# Editing a nanobody against an erbin-like protein

A tyrosine sits in the middle of the binding site on erbin-like isoform X3 from *Cylas formicarius*. Its ring offers a surface to pack against and its hydroxyl a hydrogen-bond partner, among strands that carry both hydrophobic and charged side chains. The structures and binding effects described here are computed estimates, and experiments would be needed to confirm them.

Target sequence: MGWLSCCECKSKEEKITELDFSRCGISEVPNDVYTNSPTLEVLHLEGNKLKDLPPQLFQCIDLRYLNISDNEIRAIPPLISKLSNLQVLIFSKNVLDGVHPNLHKLNKLTMLDLTALPQ

Starting nanobody: QVQLQESGGGLVQAGGSLRLSCAASGSILRFFNVGWYRQAPGKEREFVAGIRRRGGTKYADSVKGRFTISRDNDTVYLQMNSLKPEDTAVYYCAAVSPGARRASPSDFYWGQGTQVTVSS

Predicted starting complex, target first:
């Protein structure tokens, strides 16, 4: 059982479909994300200090909503195509200098925000 | 890709009612907190009402008791009763990430707005 704080989003009793680590000052994706990868549908990681999307994140194949805005991420990797159920991807306010073409394989994606940070 | 669409605005006499709707294609609005804002000519855009993804609501003092915000999976509604001439404004729907506790209005995803005019 992980720490229950403002940096966690608690879903209903049986399975975790939603996790919220927004604005928690983290520099690595928490292990709670990976232990819940079979059921996770909504993930908030915005407003942190993440520099990478680790390969294990792409085990969360049921994700429908992913917000990683306001971090320090440089690239959207080829593994992004594993998230085939994704409907919303918010990646604004990062330091992107590379977006892999596999992003176009996300056929359910209806909202994509890649807006760069002005500074 | 996706745009928020407001509807239900119009002209109404003081004391009347209107129901505004806000929707987005792809049924994605269910992932957001949603707020209604309004802007009268020559004034700044101001908060009217908000509803969290999980149902919690908040209202500006000027509309409390008269306006009701509600939602289903795809649509957010603003029921406006006992309308007054000072409610005249363009009403905007805004989608707000649930994790954006101090997000400024520049970080919101805005609709185009719908005019509400309340005549005396």
């Amino acid at each position: 059982m992980g720490w229950l704080s403002c940096c966690e989003c608690k879903s209903k009793e049986e399975k975790i479909t939603e996790l919220d680590f927004s604005r928690c000052g983290i520099s690595e994706v928490p292990n709670d994300v990976y232990t819940n990868s079979p059921t996770l549908e909504v993930l908030h990681l915005e407003g942190n200090k993440l520099k990478d999307l680790p390969p294990q994140l792409f085990q969360c194949i049921d994700l429908r909503y992913l917000n990683i805005s306001d971090n320090e991420i440089r690239a959207i990797p080829p593994l992004i195509s594993k998230l085939s159920n994704l409907q919303v991807l918010i990646f604004s306010k990062n330091v992107l200098d590379g977006v892999h073409p596999n992003l176009h394989k996300l056929n359910k994606l209806t909202m994509l925000d890649l807006t760069a940070l002005p500074q | 890709q996706v745009q928020l669409q407001e509807s239900g605005g119009g002209l109404v006499q003081a004391g009347g009612s209107l129901r505004l709707s806000c929707a987005a294609s792809g049924s994605i609005l269910r992932f957001f907190n949603v707020g209604w804002y309004r802007q009268a000519p020559g004034k700044e855009r101001e908060f009217v009402a908000g509803i969290r993804r999980r149902g919690g609501t908040k209202y500006a003092d000027s509309v409390k008791g008269r306006f009701t915000i509600s939602r289903d999976n795809d649509t957010v509604y603003l029921q406006m009763n006992s309308l007054k001439p000072e409610d005249t404004a363009v009403y905007y729907c805004a989608a707000v990430s649930p994790g954006a506790r101090r997000a400024s209005p520049s970080d919101f995803y805005w609709g185009q707005g719908t005019q509400v005019t309340v005549s005396s």

Numbering runs sequentially along each chain and follows no antibody scheme. The tyrosine is the target's Y65. The nanobody's first binding loop, CDR1, covers it along with V88, I90 and M111. CDR2 pairs with the target's E18, while CDR3 reaches polar target residues including R23, H44, E46 and K93. Each round edits the current lead, initially the starting nanobody.

## Round 1: S97R

The binder's S97, in CDR3, hydrogen-bonds to the target's E46, Y65 and N67. With arginine there, the design is predicted to bind more weakly. No reliable pose emerges, but a long side chain probably overshoots partners that a short hydroxyl reaches.

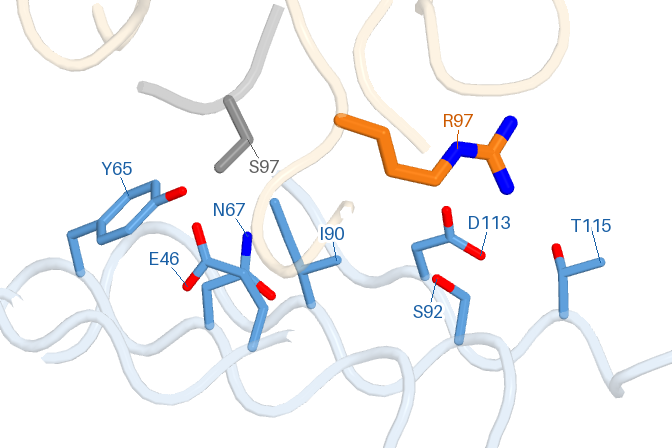
S97R laid onto the earlier pose near target E46, Y65 and N67, with the old side chain gray, the new one orange and target residues blue. These views use one predicted model apiece and draw its polar contacts as dashes; a bond that most other predictions lack is treated as absent in the text.

## Round 2: R53Y

Tyrosine replaces a CDR2 arginine that forms a salt bridge with the target's E18. The edit is predicted to be damaging. The variant's placement is uncertain, though a neutral ring presumably cannot replace the attraction between opposite charges.

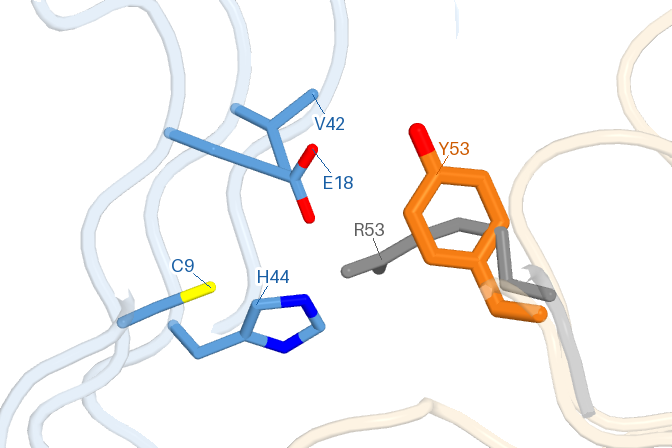
R53Y laid onto the earlier pose near target E18, V42 and H44.

## Round 3: G26Q

G26, in CDR1, hydrogen-bonds through its backbone to the target's Q87. The glutamine variant is expected to be a weaker binder, and its pose is unresolved. Glycine allows backbone angles that other residues resist, which this loop may need.

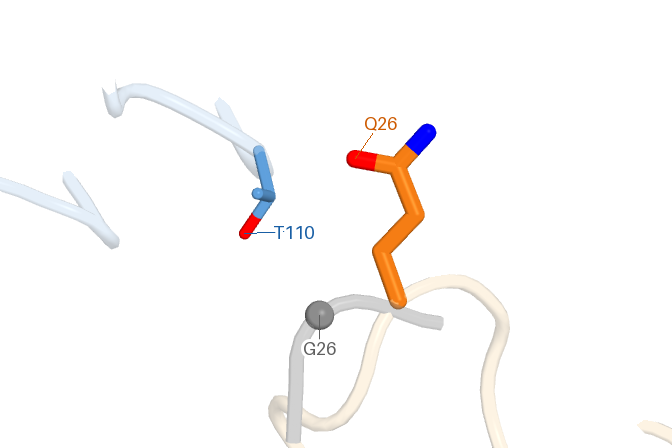
G26Q beside target T110.

## Round 4: F32I

The ring of F32, in CDR1, rests against the target's Y65, V88, I90 and M111. Weaker binding is predicted with isoleucine. There is no dependable pose to inspect, but a smaller, branched side chain may fail to span this hydrophobic patch.

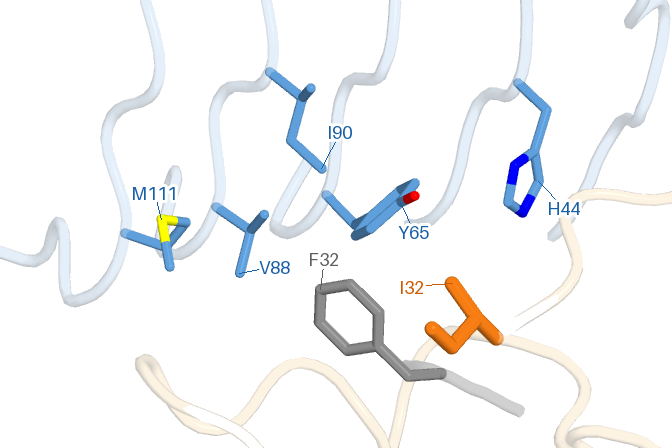
F32I among target Y65, V88, I90 and M111.

## Round 5: I28S

I28, also in CDR1, lies against the target's V88 and M111. Serine here is predicted to be damaging and leaves the binding geometry unclear. A small polar group is probably poor cover for these nonpolar side chains.

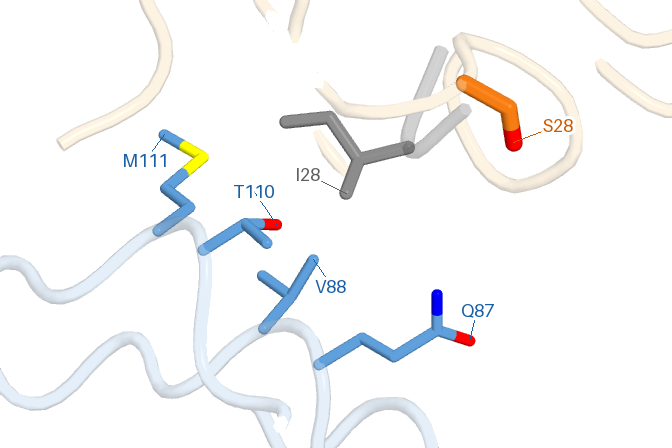
I28S laid onto the earlier pose near target V88, T110 and M111.

## Round 6: F31A

Alanine replaces the CDR1 ring that contacts the target's V42, R64, Y65 and V88. This design is expected to be a weaker binder. It cannot be placed with confidence, and a lone methyl group likely leaves much of that surface bare.

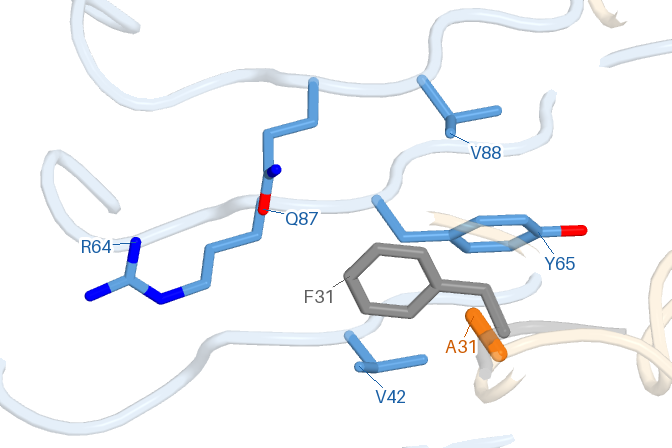
F31A laid onto the earlier pose near target V42, R64, Y65 and V88.

## Round 7: F32V and Y109F

Valine replaces F32 over the hydrophobic patch. Phenylalanine replaces CDR3's Y109, which touches the target's I90, M111 and D113 and hydrogen-bonds to D113. The pair is predicted to bind more weakly, with no trustworthy pose. Losing the ring at 32, the hydroxyl at 109, or both could be responsible.

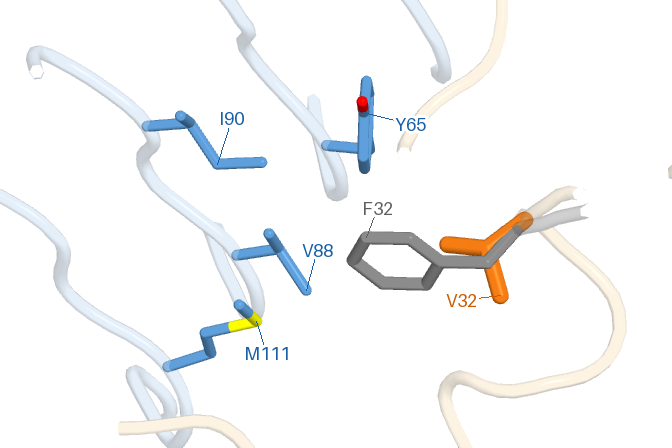
F32V laid onto the earlier pose near target Y65, V88, I90 and M111.

## Round 8: G99Y

The backbone of G99, in CDR3, hydrogen-bonds to the target's R23 and E46. Tyrosine is predicted to be damaging, so the starting design remains the current lead. The new pose is uncertain, but a bulky ring may not fit where the loop runs so close to the target.

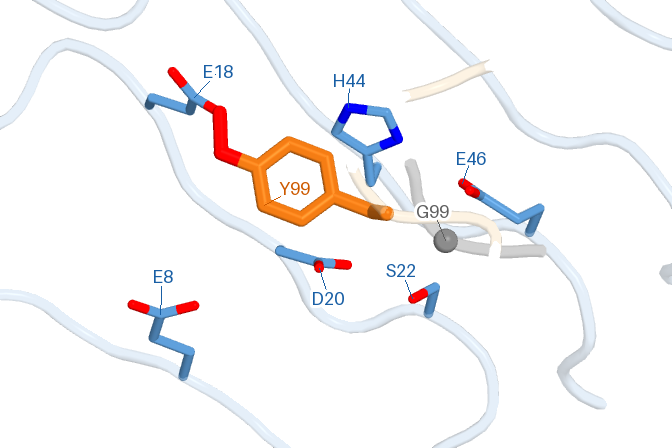
G99Y near target D20, S22, H44 and E46.

## Round 9: I28W and P98H

Tryptophan replaces I28 against the target's V88 and M111, and histidine replaces CDR3's P98 against the target's H44. The result is predicted to bind more tightly and becomes the current lead.

The pose shifts. W28 lies on the target's T110 and M111, while H98 only grazes H44 and E46. The binder's S106 gains a hydrogen bond to K93, and its D107 a salt bridge to R23. Its G26 and G99 lose their backbone bonds to Q87 and R23 respectively, and its F31 leaves V42. The broad tryptophan ring may help, but this round cannot separate the edits.

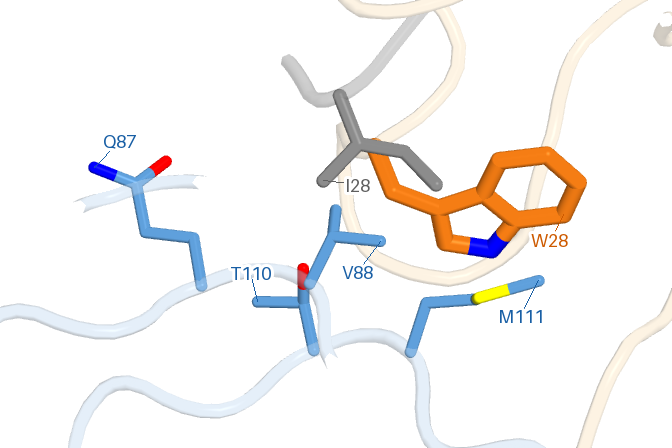
I28W near target V88, T110 and M111.

## Round 10: F32V and S106Q

Valine replaces F32 on the hydrophobic patch, while glutamine replaces CDR3's S106, which touches and hydrogen-bonds to the target's K93. This design is expected to be a much weaker binder, and no pose is convincing. Neither edit is isolated, although the result fits a need for a ring at 32.

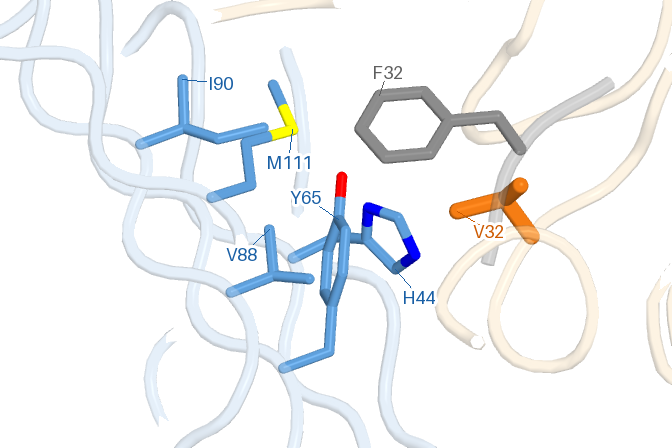
F32V among target Y65, V88, I90 and M111.

## Round 11: F31W

The binder's F31 now contacts the target's R64, Y65, Q87 and V88. Tryptophan is predicted to be advantageous and is carried forward.

W31 keeps those contacts, reaches V42 and hydrogen-bonds to Q87. A larger ring with an NH donor plausibly suits this partly polar surface. Elsewhere, the binder's S97 gains backbone bonds to Y65 and N67, and its G99 to E46. Its R30 no longer sits near the like-charged R64, though S106 loses its bond to K93.

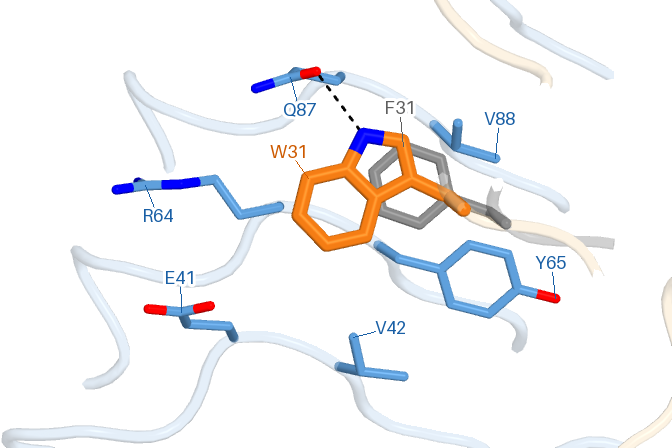
F31W among target V42, R64, Y65, Q87 and V88.

## Round 12: A100N

A100, in CDR3, makes a backbone hydrogen bond to the target's D20. The asparagine variant is expected to be a stronger binder and takes over as the current lead. N100 keeps the same bond, while the backbone bonds from the binder's S97 to N67 and G99 to E46 disappear. These contacts do not explain the gain.

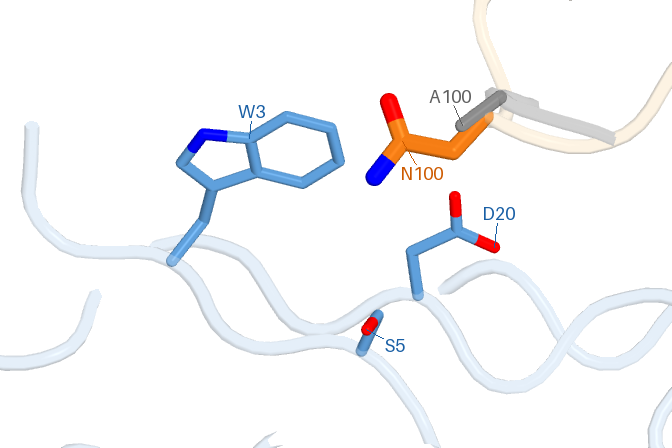
A100N near target W3, S5 and D20.

## Round 13: D107P

CDR3's D107 forms salt bridges with the target's R23 and K93. With proline, the nanobody is predicted to bind more weakly. The pose shifts, and P107 makes no consistent contact. The missing negative charge is a likely cause, and proline may also distort the loop.

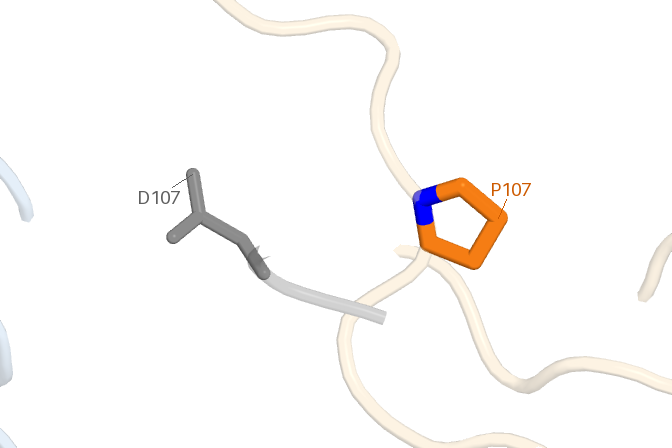
D107P with the old binder laid onto the new pose and no target residue close enough to draw.

## Round 14: S27V

S27, in CDR1, only brushes the target's T110. Valine is predicted to be severely damaging. It makes just glancing contact with Q87 and T110, so the contacts leave this large effect unexplained.

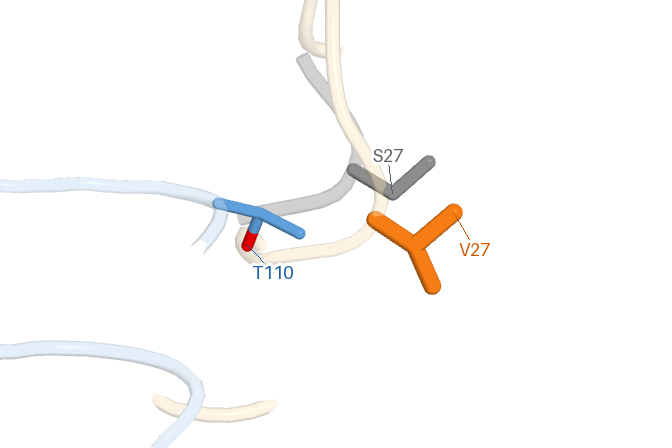
S27V beside target T110.

## Round 15: W28I

The binder's W28, resting on the target's T110 and M111, reverts to isoleucine. Much weaker binding is predicted. I28 touches the same residues, but the binder's F32 loses contact with Y65. This single edit shows that tryptophan matters in the current lead, perhaps by covering more surface and helping to seat CDR1.

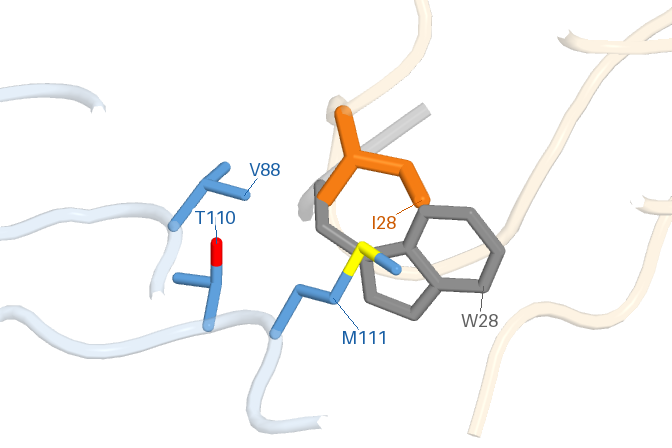
W28I near target V88, T110 and M111.

## Round 16: S97G and H98P

Glycine replaces S97, now hydrogen-bonded to the target's H44, E46, Y65 and N67. Proline replaces H98, which now hydrogen-bonds to H44 and lies against H44 and Y65. Together the edits are predicted to be damaging. G97 merely skims Y65, and P98 keeps the packing without the hydrogen bond. Lost polar contacts probably matter, though each edit's share is unknown.

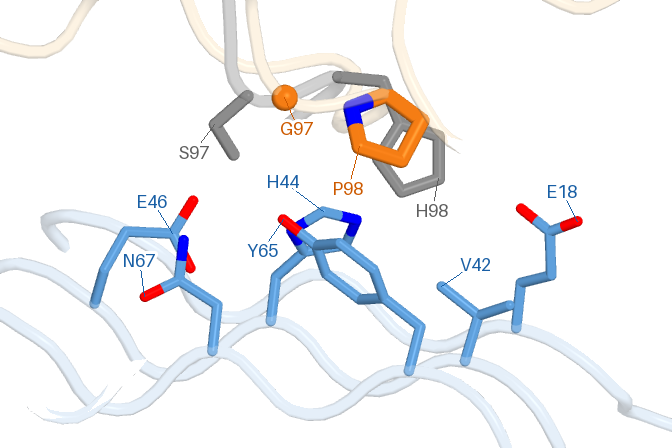
S97G and H98P near target H44, E46, Y65 and N67.

## Round 17: G99A

The binder's G99 now makes only faint contact with the target's D20, S22, H44 and E46. The alanine variant is predicted to bind more tightly and becomes the current lead. A99 settles against H44, suggesting that its methyl group fills a small gap.

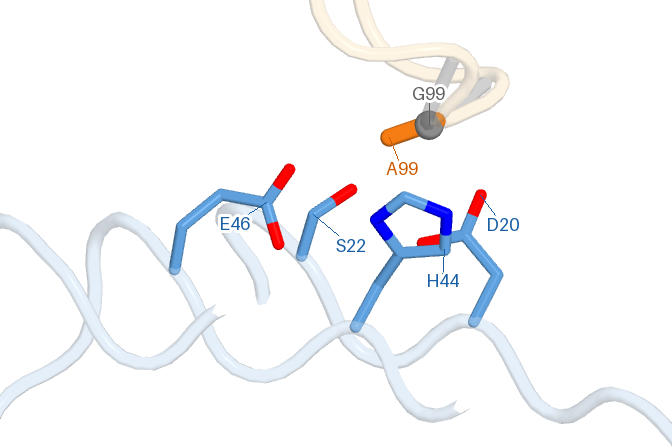
G99A near target D20, S22, H44 and E46.

## Round 18: A99L

Leucine replaces that alanine beside the target's H44. This design is expected to be a far weaker binder. L99 finds no stable contact. The binder's H98 loses its bond to H44 and its contact with Y65, and N100 loses D20, although S97 gains a hydrogen bond to N67 and H98 to S22. Taken with G99Y, this suggests room for a methyl group and little more.

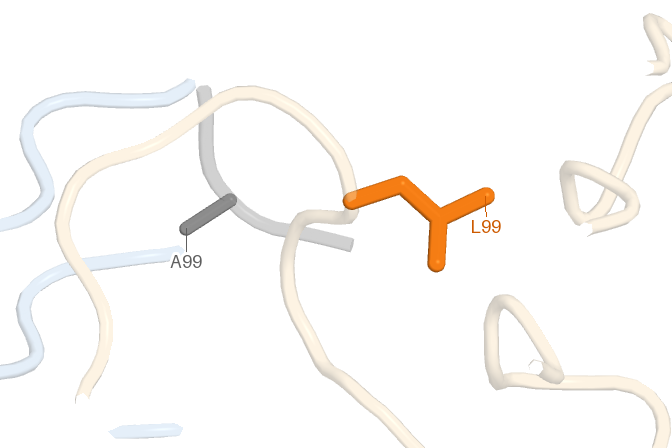
A99L with the old binder laid onto the new pose and no target residue close enough to draw.

## Round 19: A103Y and Y109F

In CDR3, tyrosine replaces A103, which grazes the target's R23. Phenylalanine replaces Y109, which touches the target's M111 and D113 and hydrogen-bonds to D113. The combination is predicted to be strongly damaging.

Y103 lies against R23 and hydrogen-bonds to E46, and the binder's V2 and R101 gain contacts with D113 and S22 respectively. F109, however, keeps only M111. Losing its bond to D113 may outweigh the additions, but Y103 could carry a cost of its own.

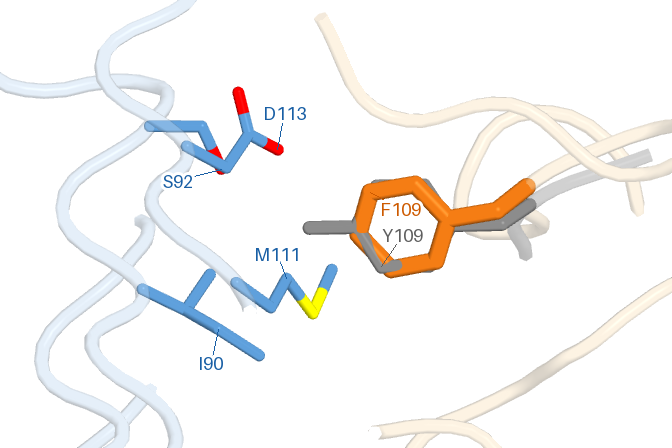
Y109F near target I90, M111 and D113.

## The final design

The best design comes from round 17 and carries I28W, F31W, P98H, G99A and A100N. It is expected to be a much stronger binder than the starting nanobody, and its interface is modelled with confidence.

Final sequence: QVQLQESGGGLVQAGGSLRLSCAASGSWLRWFNVGWYRQAPGKEREFVAGIRRRGGTKYADSVKGRFTISRDNDTVYLQMNSLKPEDTAVYYCAAVSHANRRASPSDFYWGQGTQVTVSS

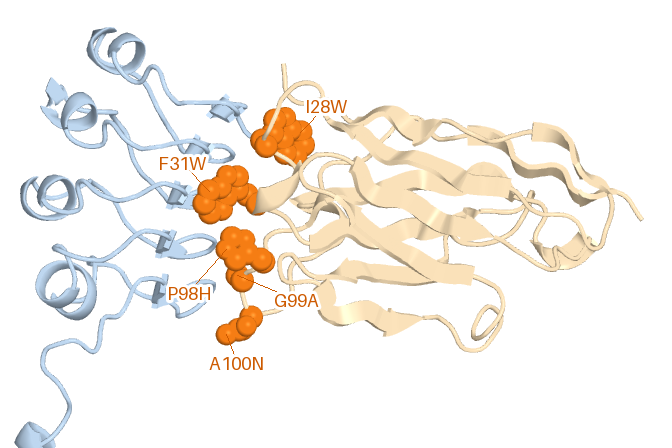
The whole final complex, with the target pale blue, the binder pale orange and side chains that differ from the start as orange spheres.

## What this target wants from a binder

The predictions favor large aromatic side chains in CDR1. W28 covers the target's T110 and M111, W31 combines packing around Y65 with a hydrogen bond to Q87, and F32 spans Y65, V88, I90 and M111.

In CDR3, they favor a close, mostly polar fit: a short hydroxyl at 97 for the target's E46, alanine at 99 against H44 and, for unclear reasons, asparagine at 100. H98 and Y109 hydrogen-bond to the target's H44 and D113 respectively, though neither position is edited alone. Complementary charges complete the interface, with the binder's R53 and R54 facing E18 and its D107 facing R23 and K93.

The predictions disfavor shrinking the CDR1 rings, putting bulky residues at 97 or 99, and removing the charges at 53 or 107. They also argue for keeping G26 and S27, where edits are predicted to weaken binding even though these residues offer the target little side-chain contact.